Design review of a nanobody against Nocardioides HesB

This site on the Fe-S cluster assembly protein HesB, from Nocardioides, is largely nonpolar and offers few charged groups to pair with. A binder must fit a surface rich in alanine, valine and proline while satisfying the backbone groups and polar side chains among them.

Target sequence: MLTLTENASTIVKQLTHVPEAPETAGLRISGAAEEGFAVTAAGQPEAGDSVVEQDGAVVYLDATAAQQLDAMVLDAGVDDTGAVQFGLTAQA

Starting nanobody sequence: EVQLVESGGGLVQAGGSLRLSCVASGITIAGDTMAWYRQPPGNERDWVATIYLNLTLFADSVKGRFTVSRDNAKNTLYLQMNSLEPEDTATYYCWDNDHDIWGQGTLVTVSS

Predicted complex (target, then binder):
Amino acid sequence: MLTLTENASTIVKQLTHVPEAPETAGLRISGAAEEGFAVTAAGQPEAGDSVVEQDGAVVYLDATAAQQLDAMVLDAGVDDTGAVQFGLTAQA
Amino acid sequence: EVQLVESGGGLVQAGGSLRLSCVASGITIAGDTMAWYRQPPGNERDWVATIYLNLTLFADSVKGRFTVSRDNAKNTLYLQMNSLEPEDTATYYCWDNDHDIWGQGTLVTVSS
């Protein structure tokens, strides 16, 4: 099952810290490793998504991403331009 | 003085477009979580969109029609509204979560 670093969890939770925004807000990961994964903000899962919840952060995964990222860790950071960059590493 | 000032509202026909601006003074918005809200006449204020860094999230009622962007050099948040409907009629407010500051609002009226 995909796990999140503290940095990733913190970034995801910012999407829900706004009043009246959906509590189901989180990230959605879709696509495949061959083509590169897309990471977007989402208010709710799409049909057939897998759900990962950790420390109040929610990540939705399409079927391919759920299979390919099962043993991975999602990390996130903010680069010099202020943009979020996501990274994937293997679980220890 | 710390403030957010919205502008760009007005009267538009259904199907039209408007771009709202929210200019910040006295704070830097670049790292802040910010949001757009709207209050239809006689109704409660509703959440419209959130922006955190380059991540954006939209209420289902506006998804696909509205976009949000931020120009850090101008310290300005934008809301682009396309395919406007009469139900979009409201006073639109920007809000900075990190500083808990609201703008004064800008009125958008969409005629049928």
């Amino acid at each position: 099952m995909l796990t999140l670093t503290e940095n990733a969890s913190t970034i995801v939770k910012q999407l829900t810290h706004v009043p009246e925004a959906p509590e189901t807000a989180g990230l959605r990961i879709s696509g495949a490793a061959e083509e590169g994964f897309a990471v977007t903000a989402a208010g709710q899962p799409e049909a057939g998504d897998s759900v990962v919840e950790q420390d109040g952060a929610v990540v939705y995964l399409d079927a391919t991403a759920a299979q390919q990222l099962d043993a991975m860790v999602l990390d996130a950071g903010v680069d010099d331009t202020g943009a979020v960059q996501f990274g994937l590493t293997a679980q220890a | 003085e710390v403030q957010l000032v919205e502008s760009g509202g007005g009267l538009v026909q259904a199907g039209g477009s408007l771009r709202l601006s929210c200019v910040a003074s006295g704070i830097t918005i670049a790292g802040d979580t910010m949001a757009w809200y709207r209050q239809p006449p006689g109704n409660e204020r509703d959440w419209v969109a959130t922006i955190y860094l380059n991540l954006t999230l939209f209420a289902d009622s506006v998804k696909g029609r509205f976009t949000v962007s931020r120009d850090n050099a101008k310290n300005t948040l934008y809301l682009q509204m396309n395919s406007l409907e009469p139900e979009d009629t409201a006073t639109y407010y920007c809000w900075d979560n990190d500083h808990d500051i609201w703008g004064q609002g800008t009125l958008v009226t969409v005629s049928s």

All structures and outcomes here come from a structure prediction model rather than measurement, and real binding may differ. Residues are numbered sequentially along each chain, not by an antibody scheme.

At the start, the binder's CDR2 spans the target's helix around Leu15 and its strands around Ala41 and Val84. Binder Thr33, in CDR1, hydrogen-bonds to target Gln14, while framework Tyr37 and Trp47 and CDR3 Trp95 meet the target loop from Val18 to Pro22. Each step changes the binder and is compared with the parent sequence, the best design up to that point.

1. Thr50Pro is predicted to be strongly deleterious. Thr50, in CDR2, rests against target Val18, and with proline the model finds no reliable pose. Proline removes a backbone NH and restricts the chain, which may distort the strand leading into CDR2.

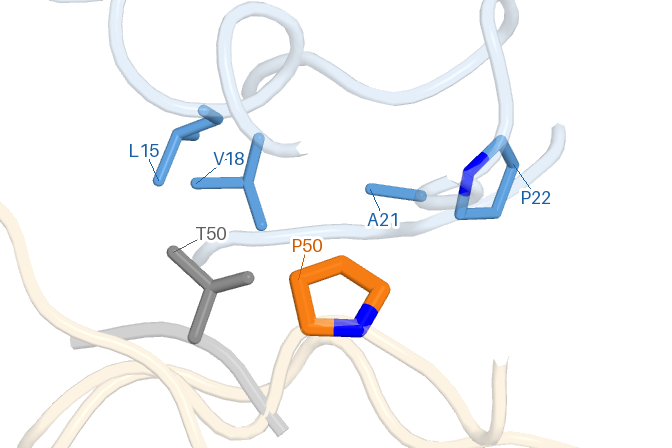
Thr50Pro laid onto the parent's pose, with the old side chain gray, the new one orange, and target Leu15, Val18, Ala21 and Pro22 blue. Throughout, dashed lines are the polar contacts of just the one model drawn; the text counts only contacts that most of the models share.

2. Leu57Glu makes the nanobody less likely to bind, by the model. The CDR2 leucine covers target Ala41 and Ala42, whereas the variant's placement is uncertain. Alanine side chains offer a carboxylate nothing in return for the water it loses, a plausible source of the penalty.

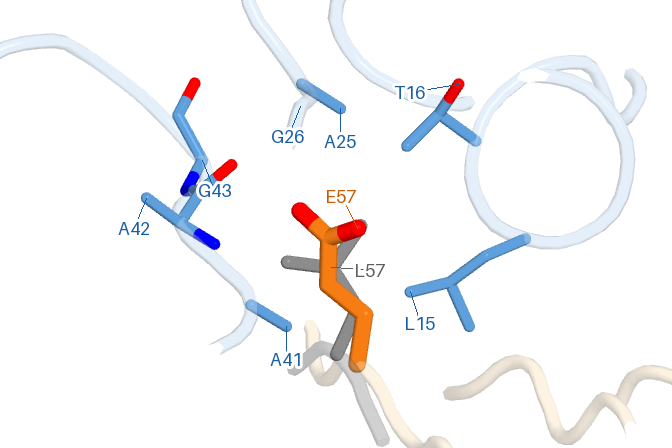
Leu57Glu beside target Leu15, Thr16, Ala25, Ala41 and Ala42.

3. Leu57Phe + Phe58Tyr is predicted to be strongly beneficial and becomes the parent sequence. Phe57 keeps target Ala41 and Ala42 and adds Leu15, Thr16, Ala25 and Gly43, bridging helix and strand. Position 58 has no consistent target contact before or after. Elsewhere, binder Thr33 gains a hydrogen bond to the target's Gln14 backbone, Asp60 gains one to target Gln44, and Trp47 takes over from Thr50 against target Val18. The broad phenyl ring is the likelier cause of the gain, though the changes are not tested separately.

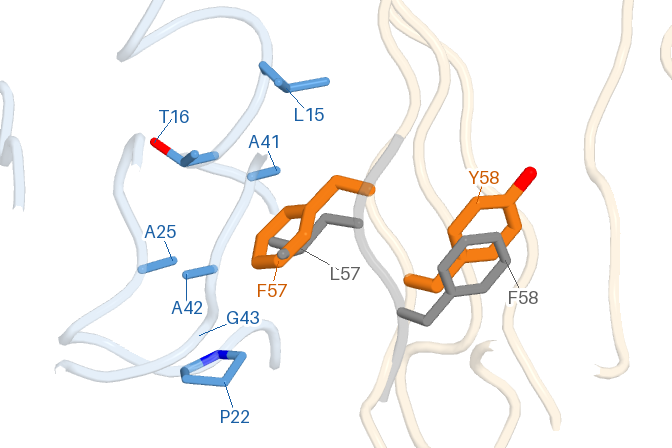
Leu57Phe + Phe58Tyr with target Leu15, Thr16, Ala25, Ala41, Ala42 and Gly43.

4. With Leu53Val, predicted binding becomes much less likely. Leu53, in CDR2, lies against target Val78 and Val84, and the variant cannot be placed with confidence. Valine is also nonpolar, but it is shorter and branches next to the backbone, so it may not reach across this patch.

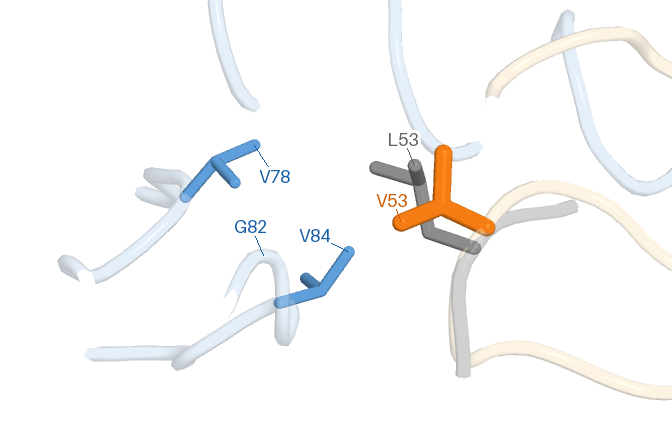
Leu53Val laid onto the parent's pose, near target Val78, Gly82 and Val84.

5. The model rates Phe57Tyr as strongly deleterious. Tyrosine retains target Leu15, Ala25, Ala41 and Ala42 but loses Thr16 and Gly43. The only addition is a hydroxyl, which suggests that the ring's tip has little room or no suitable polar partner.

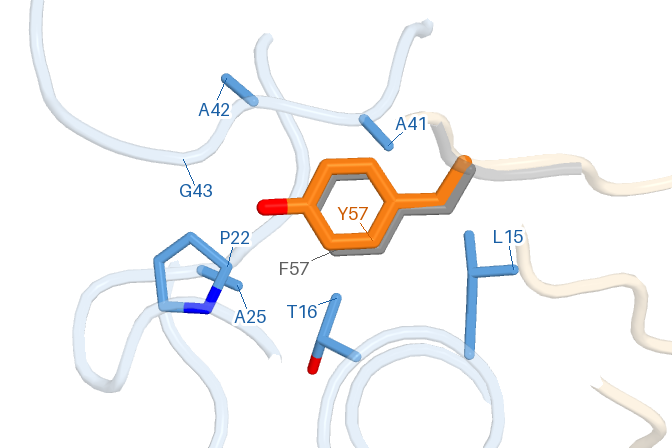
Phe57Tyr among target Leu15, Thr16, Ala25, Ala41, Ala42 and Gly43.

6. Thr33Ser + Leu55Lys is far less likely to bind, by the model. In the parent, Thr33 hydrogen-bonds to target Gln14, and CDR2 Leu55 sits among target Leu15, Val84 and Phe86. No dependable pose emerges for the variant. A charge in that hydrophobic cluster is the more obvious liability, but losing threonine's methyl group may also contribute.

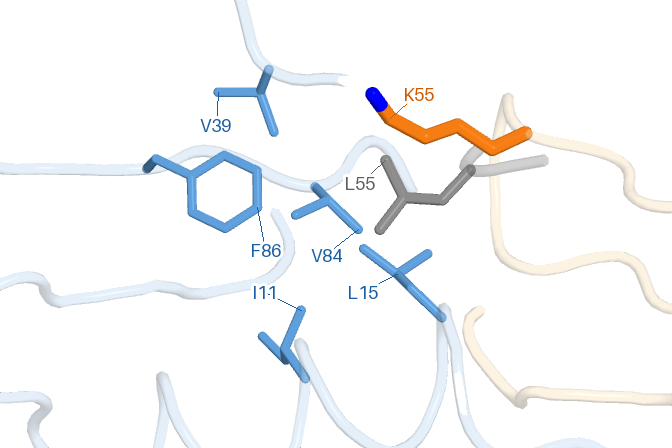
Leu55Lys with target Ile11, Leu15, Val39, Val84 and Phe86.

7. Leu53Phe + Thr56Tyr is predicted to be highly deleterious. Leu53 contacts target Val78 and Val84, while Thr56 only grazes target Leu15 and Ala41. The added rings could crowd CDR2, but the modelled complex is too uncertain to show this, and neither change can be blamed alone.

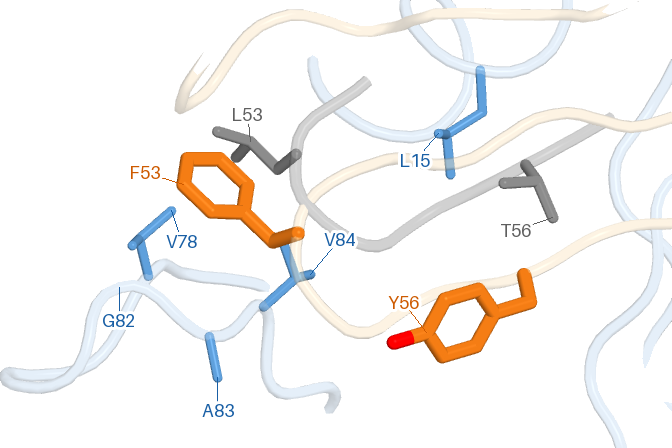
Leu53Phe + Thr56Tyr near target Leu15, Val78, Gly82, Ala83 and Val84.

8. Leu53Tyr is more likely to bind, by the model, and is carried forward. Tyrosine preserves the contacts with target Val78 and Val84 and extends to Gly82. This wider coverage appears to outweigh the loss of binder Asn54's packing against target Val84 and of Asp60's hydrogen bond to target Gln44. An aromatic ring can therefore fit here, which step 7 leaves open.

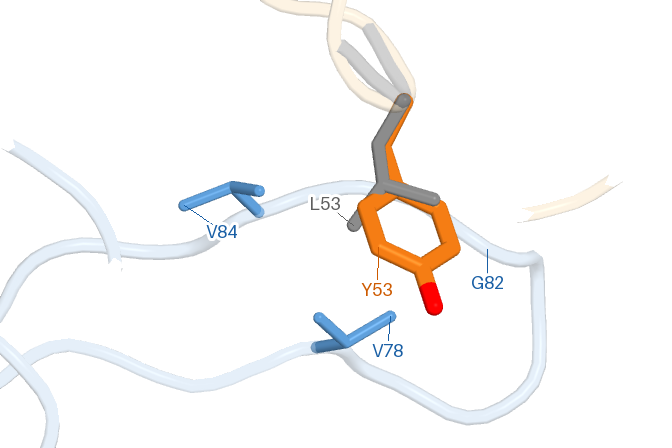
Leu53Tyr beside target Val78, Gly82 and Val84.

9. For Thr50Trp + Asn54Ile, the prediction is strongly deleterious. Thr50 now touches target Leu15, and Asn54 lies on target Ala83 while hydrogen-bonding to the Val84 backbone. The variant has no well-defined pose. Isoleucine's side chain cannot form hydrogen bonds, and tryptophan may be too large for position 50; either could be responsible.

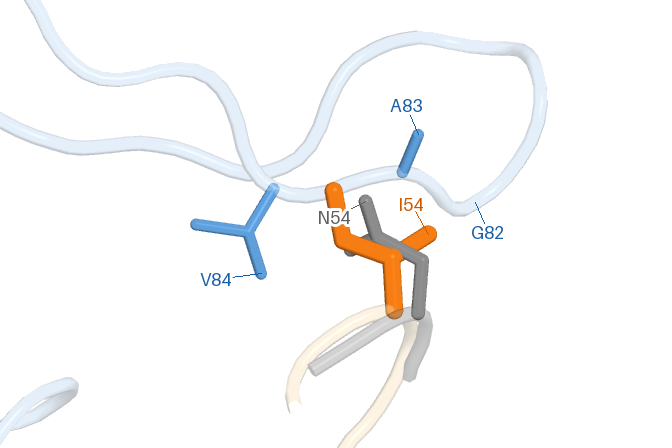
Asn54Ile laid onto the parent's pose, with target Gly82, Ala83 and Val84.

10. Tyr53Arg is predicted to be about neutral, so Tyr53 stays. Arginine still lies against target Val78 and Val84, and trades packing at Gly82 for a hydrogen bond to its backbone. Binder Tyr52 and Asn54 gain packing with target Val84, and the Asp60 bond to target Gln44 returns. Arginine's long hydrocarbon stem apparently substitutes for the ring.

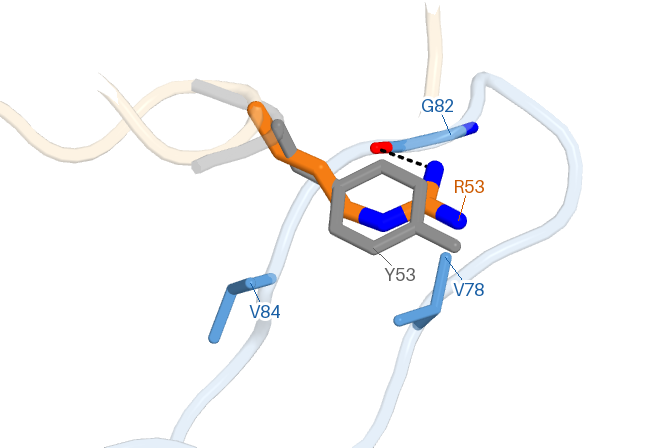
Tyr53Arg alongside target Val78, Gly82 and Val84.

11. Asn97Leu leaves the design much less likely to bind in the model. The CDR3 asparagine only brushes target Gln14, whereas leucine settles against target Val18. Meanwhile binder Trp95 loses Val18, Tyr37 loses its packing with target Pro19, and Asp46 comes near the like-charged target Glu20. These shifts seem to cost more than is gained, even with Tyr52 now meeting target Leu15 and Asn54 resting on target Val84.

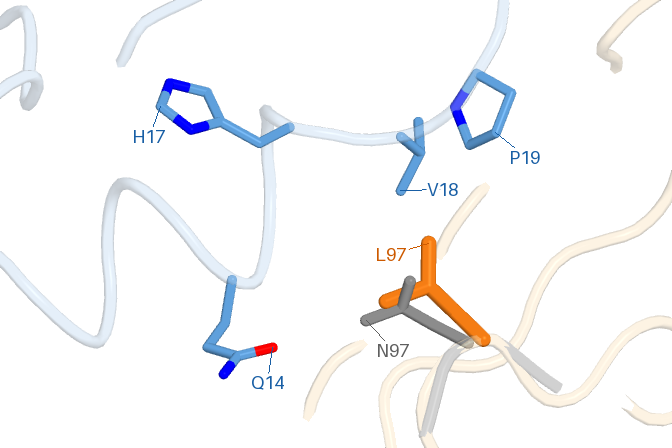
Asn97Leu with target Gln14, His17, Val18 and Pro19.

12. Thr33Asn is expected to be strongly deleterious. Threonine hydrogen-bonds to both the side chain and the backbone of target Gln14, and with asparagine the model cannot settle on an arrangement. Asparagine is also capable of hydrogen bonding, so the length and shape of the side chain probably matter here.

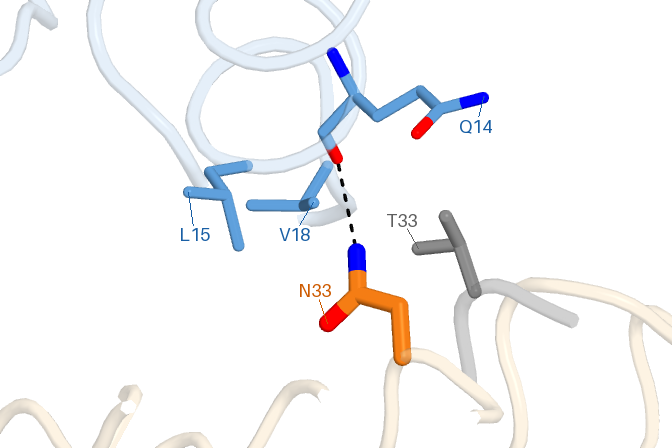
Thr33Asn near target Gln14, Leu15 and Val18.

13. Tyr52Ser + Phe57His sharply lowers the predicted likelihood of binding. In CDR2, Ser52 touches target Leu15 in place of Ile11 and Gln14, and His57 retains only target Leu15 and Ala41. Binder Thr33 also loses its bonds to Gln14, and Tyr53 loses target Gly82. Smaller, more polar side chains seem to loosen the wider interface, though their separate effects are unknown.

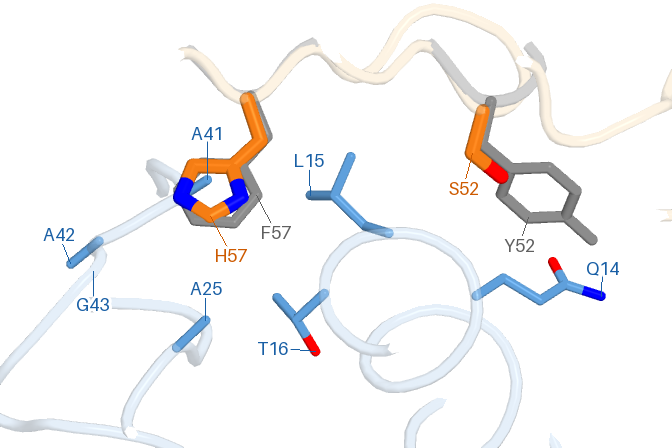
Tyr52Ser + Phe57His with target Gln14, Leu15, Thr16, Ala25, Ala41 and Ala42.

14. Tyr53Trp + Asn97His is predicted to be severely deleterious. The parent's Tyr53 spans target Val78, Gly82 and Val84, and Asn97 makes marginal contact with target Gln14. The variant yields no trustworthy complex, so contacts cannot say whether the bulky indole, the histidine or both are at fault.

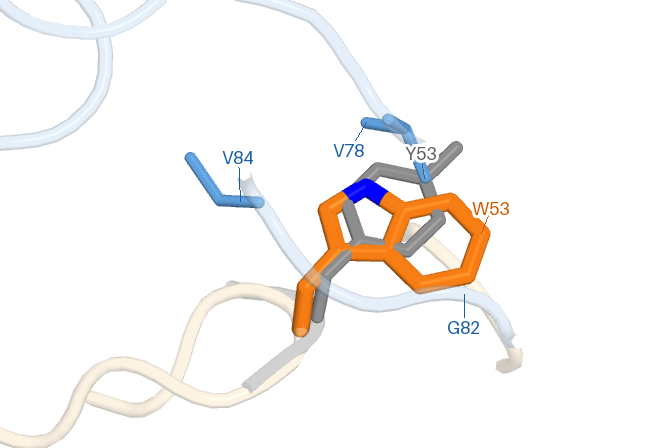
Tyr53Trp beside target Val78, Gly82 and Val84.

15. Asp100Lys is predicted to be beneficial and joins the parent sequence. Neither residue at this CDR3 position contacts the target consistently. Nearby, binder Asn97 gains a hydrogen bond to the target's His17 backbone and replaces Trp95 against target Val18, while in CDR2 Tyr52 gains target Leu15. The effect looks indirect, perhaps through CDR3 conformation or overall charge.

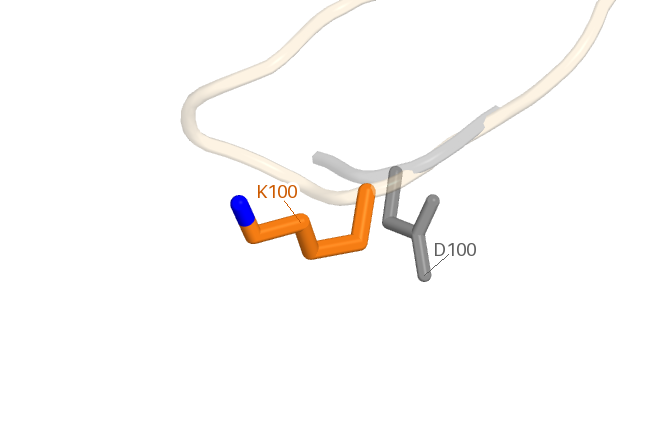
Asp100Lys, with no target residue close enough to be drawn.

16. Tyr53His is about as likely to bind as the parent, by the model, and is not kept. Histidine covers the same target residues, Val78, Gly82 and Val84, and adds a hydrogen bond to the Gly82 backbone. Together with step 10, this suggests that reaching Gly82 while covering the valines matters more than the type of contact made there.

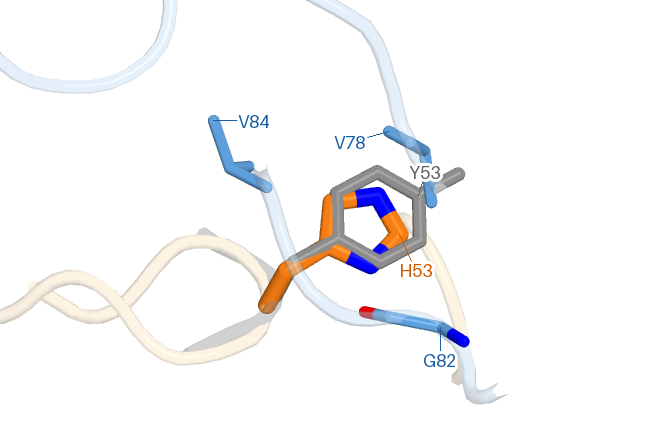
Tyr53His with target Val78, Gly82 and Val84.

17. The model finds Tyr52Trp strongly deleterious. Tyr52 lies along the target helix at Ile11, Gln14 and Leu15, and no convincing pose is found with tryptophan. Aromatic character alone seems insufficient: the larger ring may not fit, or the hydroxyl may be missed.

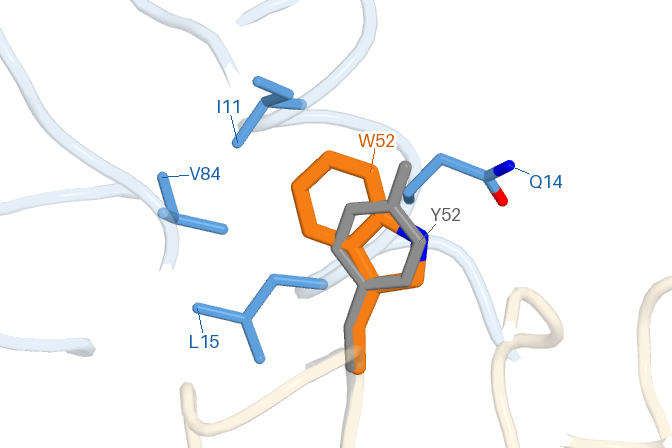
Tyr52Trp laid onto the parent's pose, with target Ile11, Gln14, Leu15 and Val84.

18. Tyr53Thr + Phe57Leu is much less likely to bind, by the model. Thr53 reaches only target Val84, and Leu57 falls back to target Ala41 and Ala42, as at the start. Both patches lose coverage, in keeping with steps 3 and 4, but the penalty cannot be divided between them.

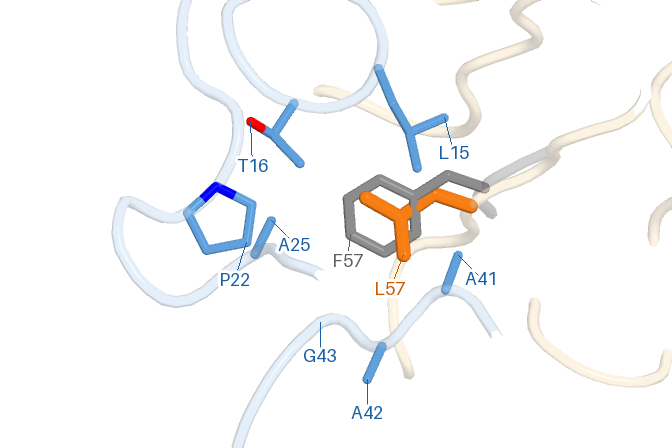
Phe57Leu among target Leu15, Thr16, Ala25, Ala41, Ala42 and Gly43.

19. Tyr52Val + Asn54Ala is predicted to be strongly deleterious. The parent holds the target helix through Tyr52 and the target's Ala83 and Val84 through Asn54, while the variant's position is unresolved. Valine offers less surface and alanine has no side-chain amide, so either contact could be weakened.

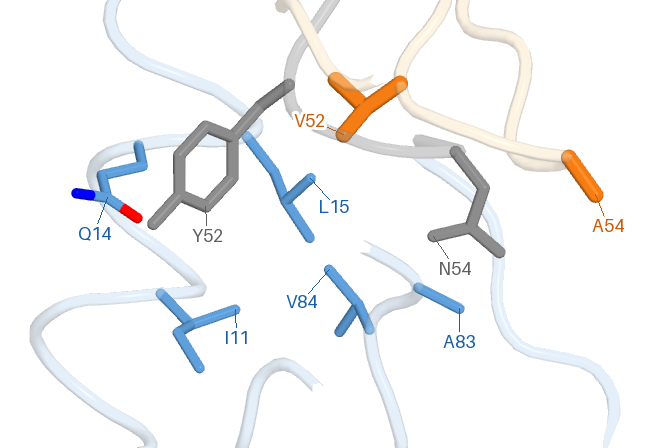
Tyr52Val + Asn54Ala near target Ile11, Gln14, Leu15, Ala83 and Val84.

The best design overall comes from step 15. It carries Leu53Tyr + Leu57Phe + Phe58Tyr + Asp100Lys, has a confidently modelled interface, and is predicted to be far more likely to bind than the start.

Final sequence: EVQLVESGGGLVQAGGSLRLSCVASGITIAGDTMAWYRQPPGNERDWVATIYYNLTFYADSVKGRFTVSRDNAKNTLYLQMNSLEPEDTATYYCWDNDHKIWGQGTLVTVSS

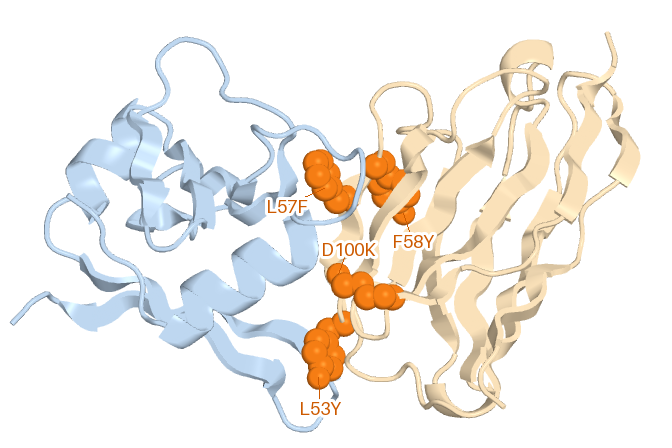
The final complex, with the target pale blue, the binder pale orange and the side chains that differ from the start as orange spheres.

The predictions favor a binder whose CDR2 closely fits the target's nonpolar surface. At binder position 57 they prefer phenylalanine, spanning target Leu15, Ala25 and Ala41. Position 53 suits a side chain that covers target Val78 and Val84 and reaches Gly82, with tyrosine, histidine and arginine about equal. Tyr52 is best left against the helix. Leu55 and Asn54 supply hydrophobic contact and a hydrogen bond to the target backbone, respectively, although the case for keeping them rests on paired changes.

Around this core, the predictions favor small polar residues: Thr33 at target Gln14 and Asn97 at the target's His17 backbone, with lysine preferred to aspartate at binder position 100. Binder Tyr37, Trp47 and Trp95 cover the target loop around Pro19 and remain untested. The model disfavors proline at 50, tryptophan at 52, valine at 53, a hydroxyl or negative charge at 57, asparagine at 33 and leucine at 97.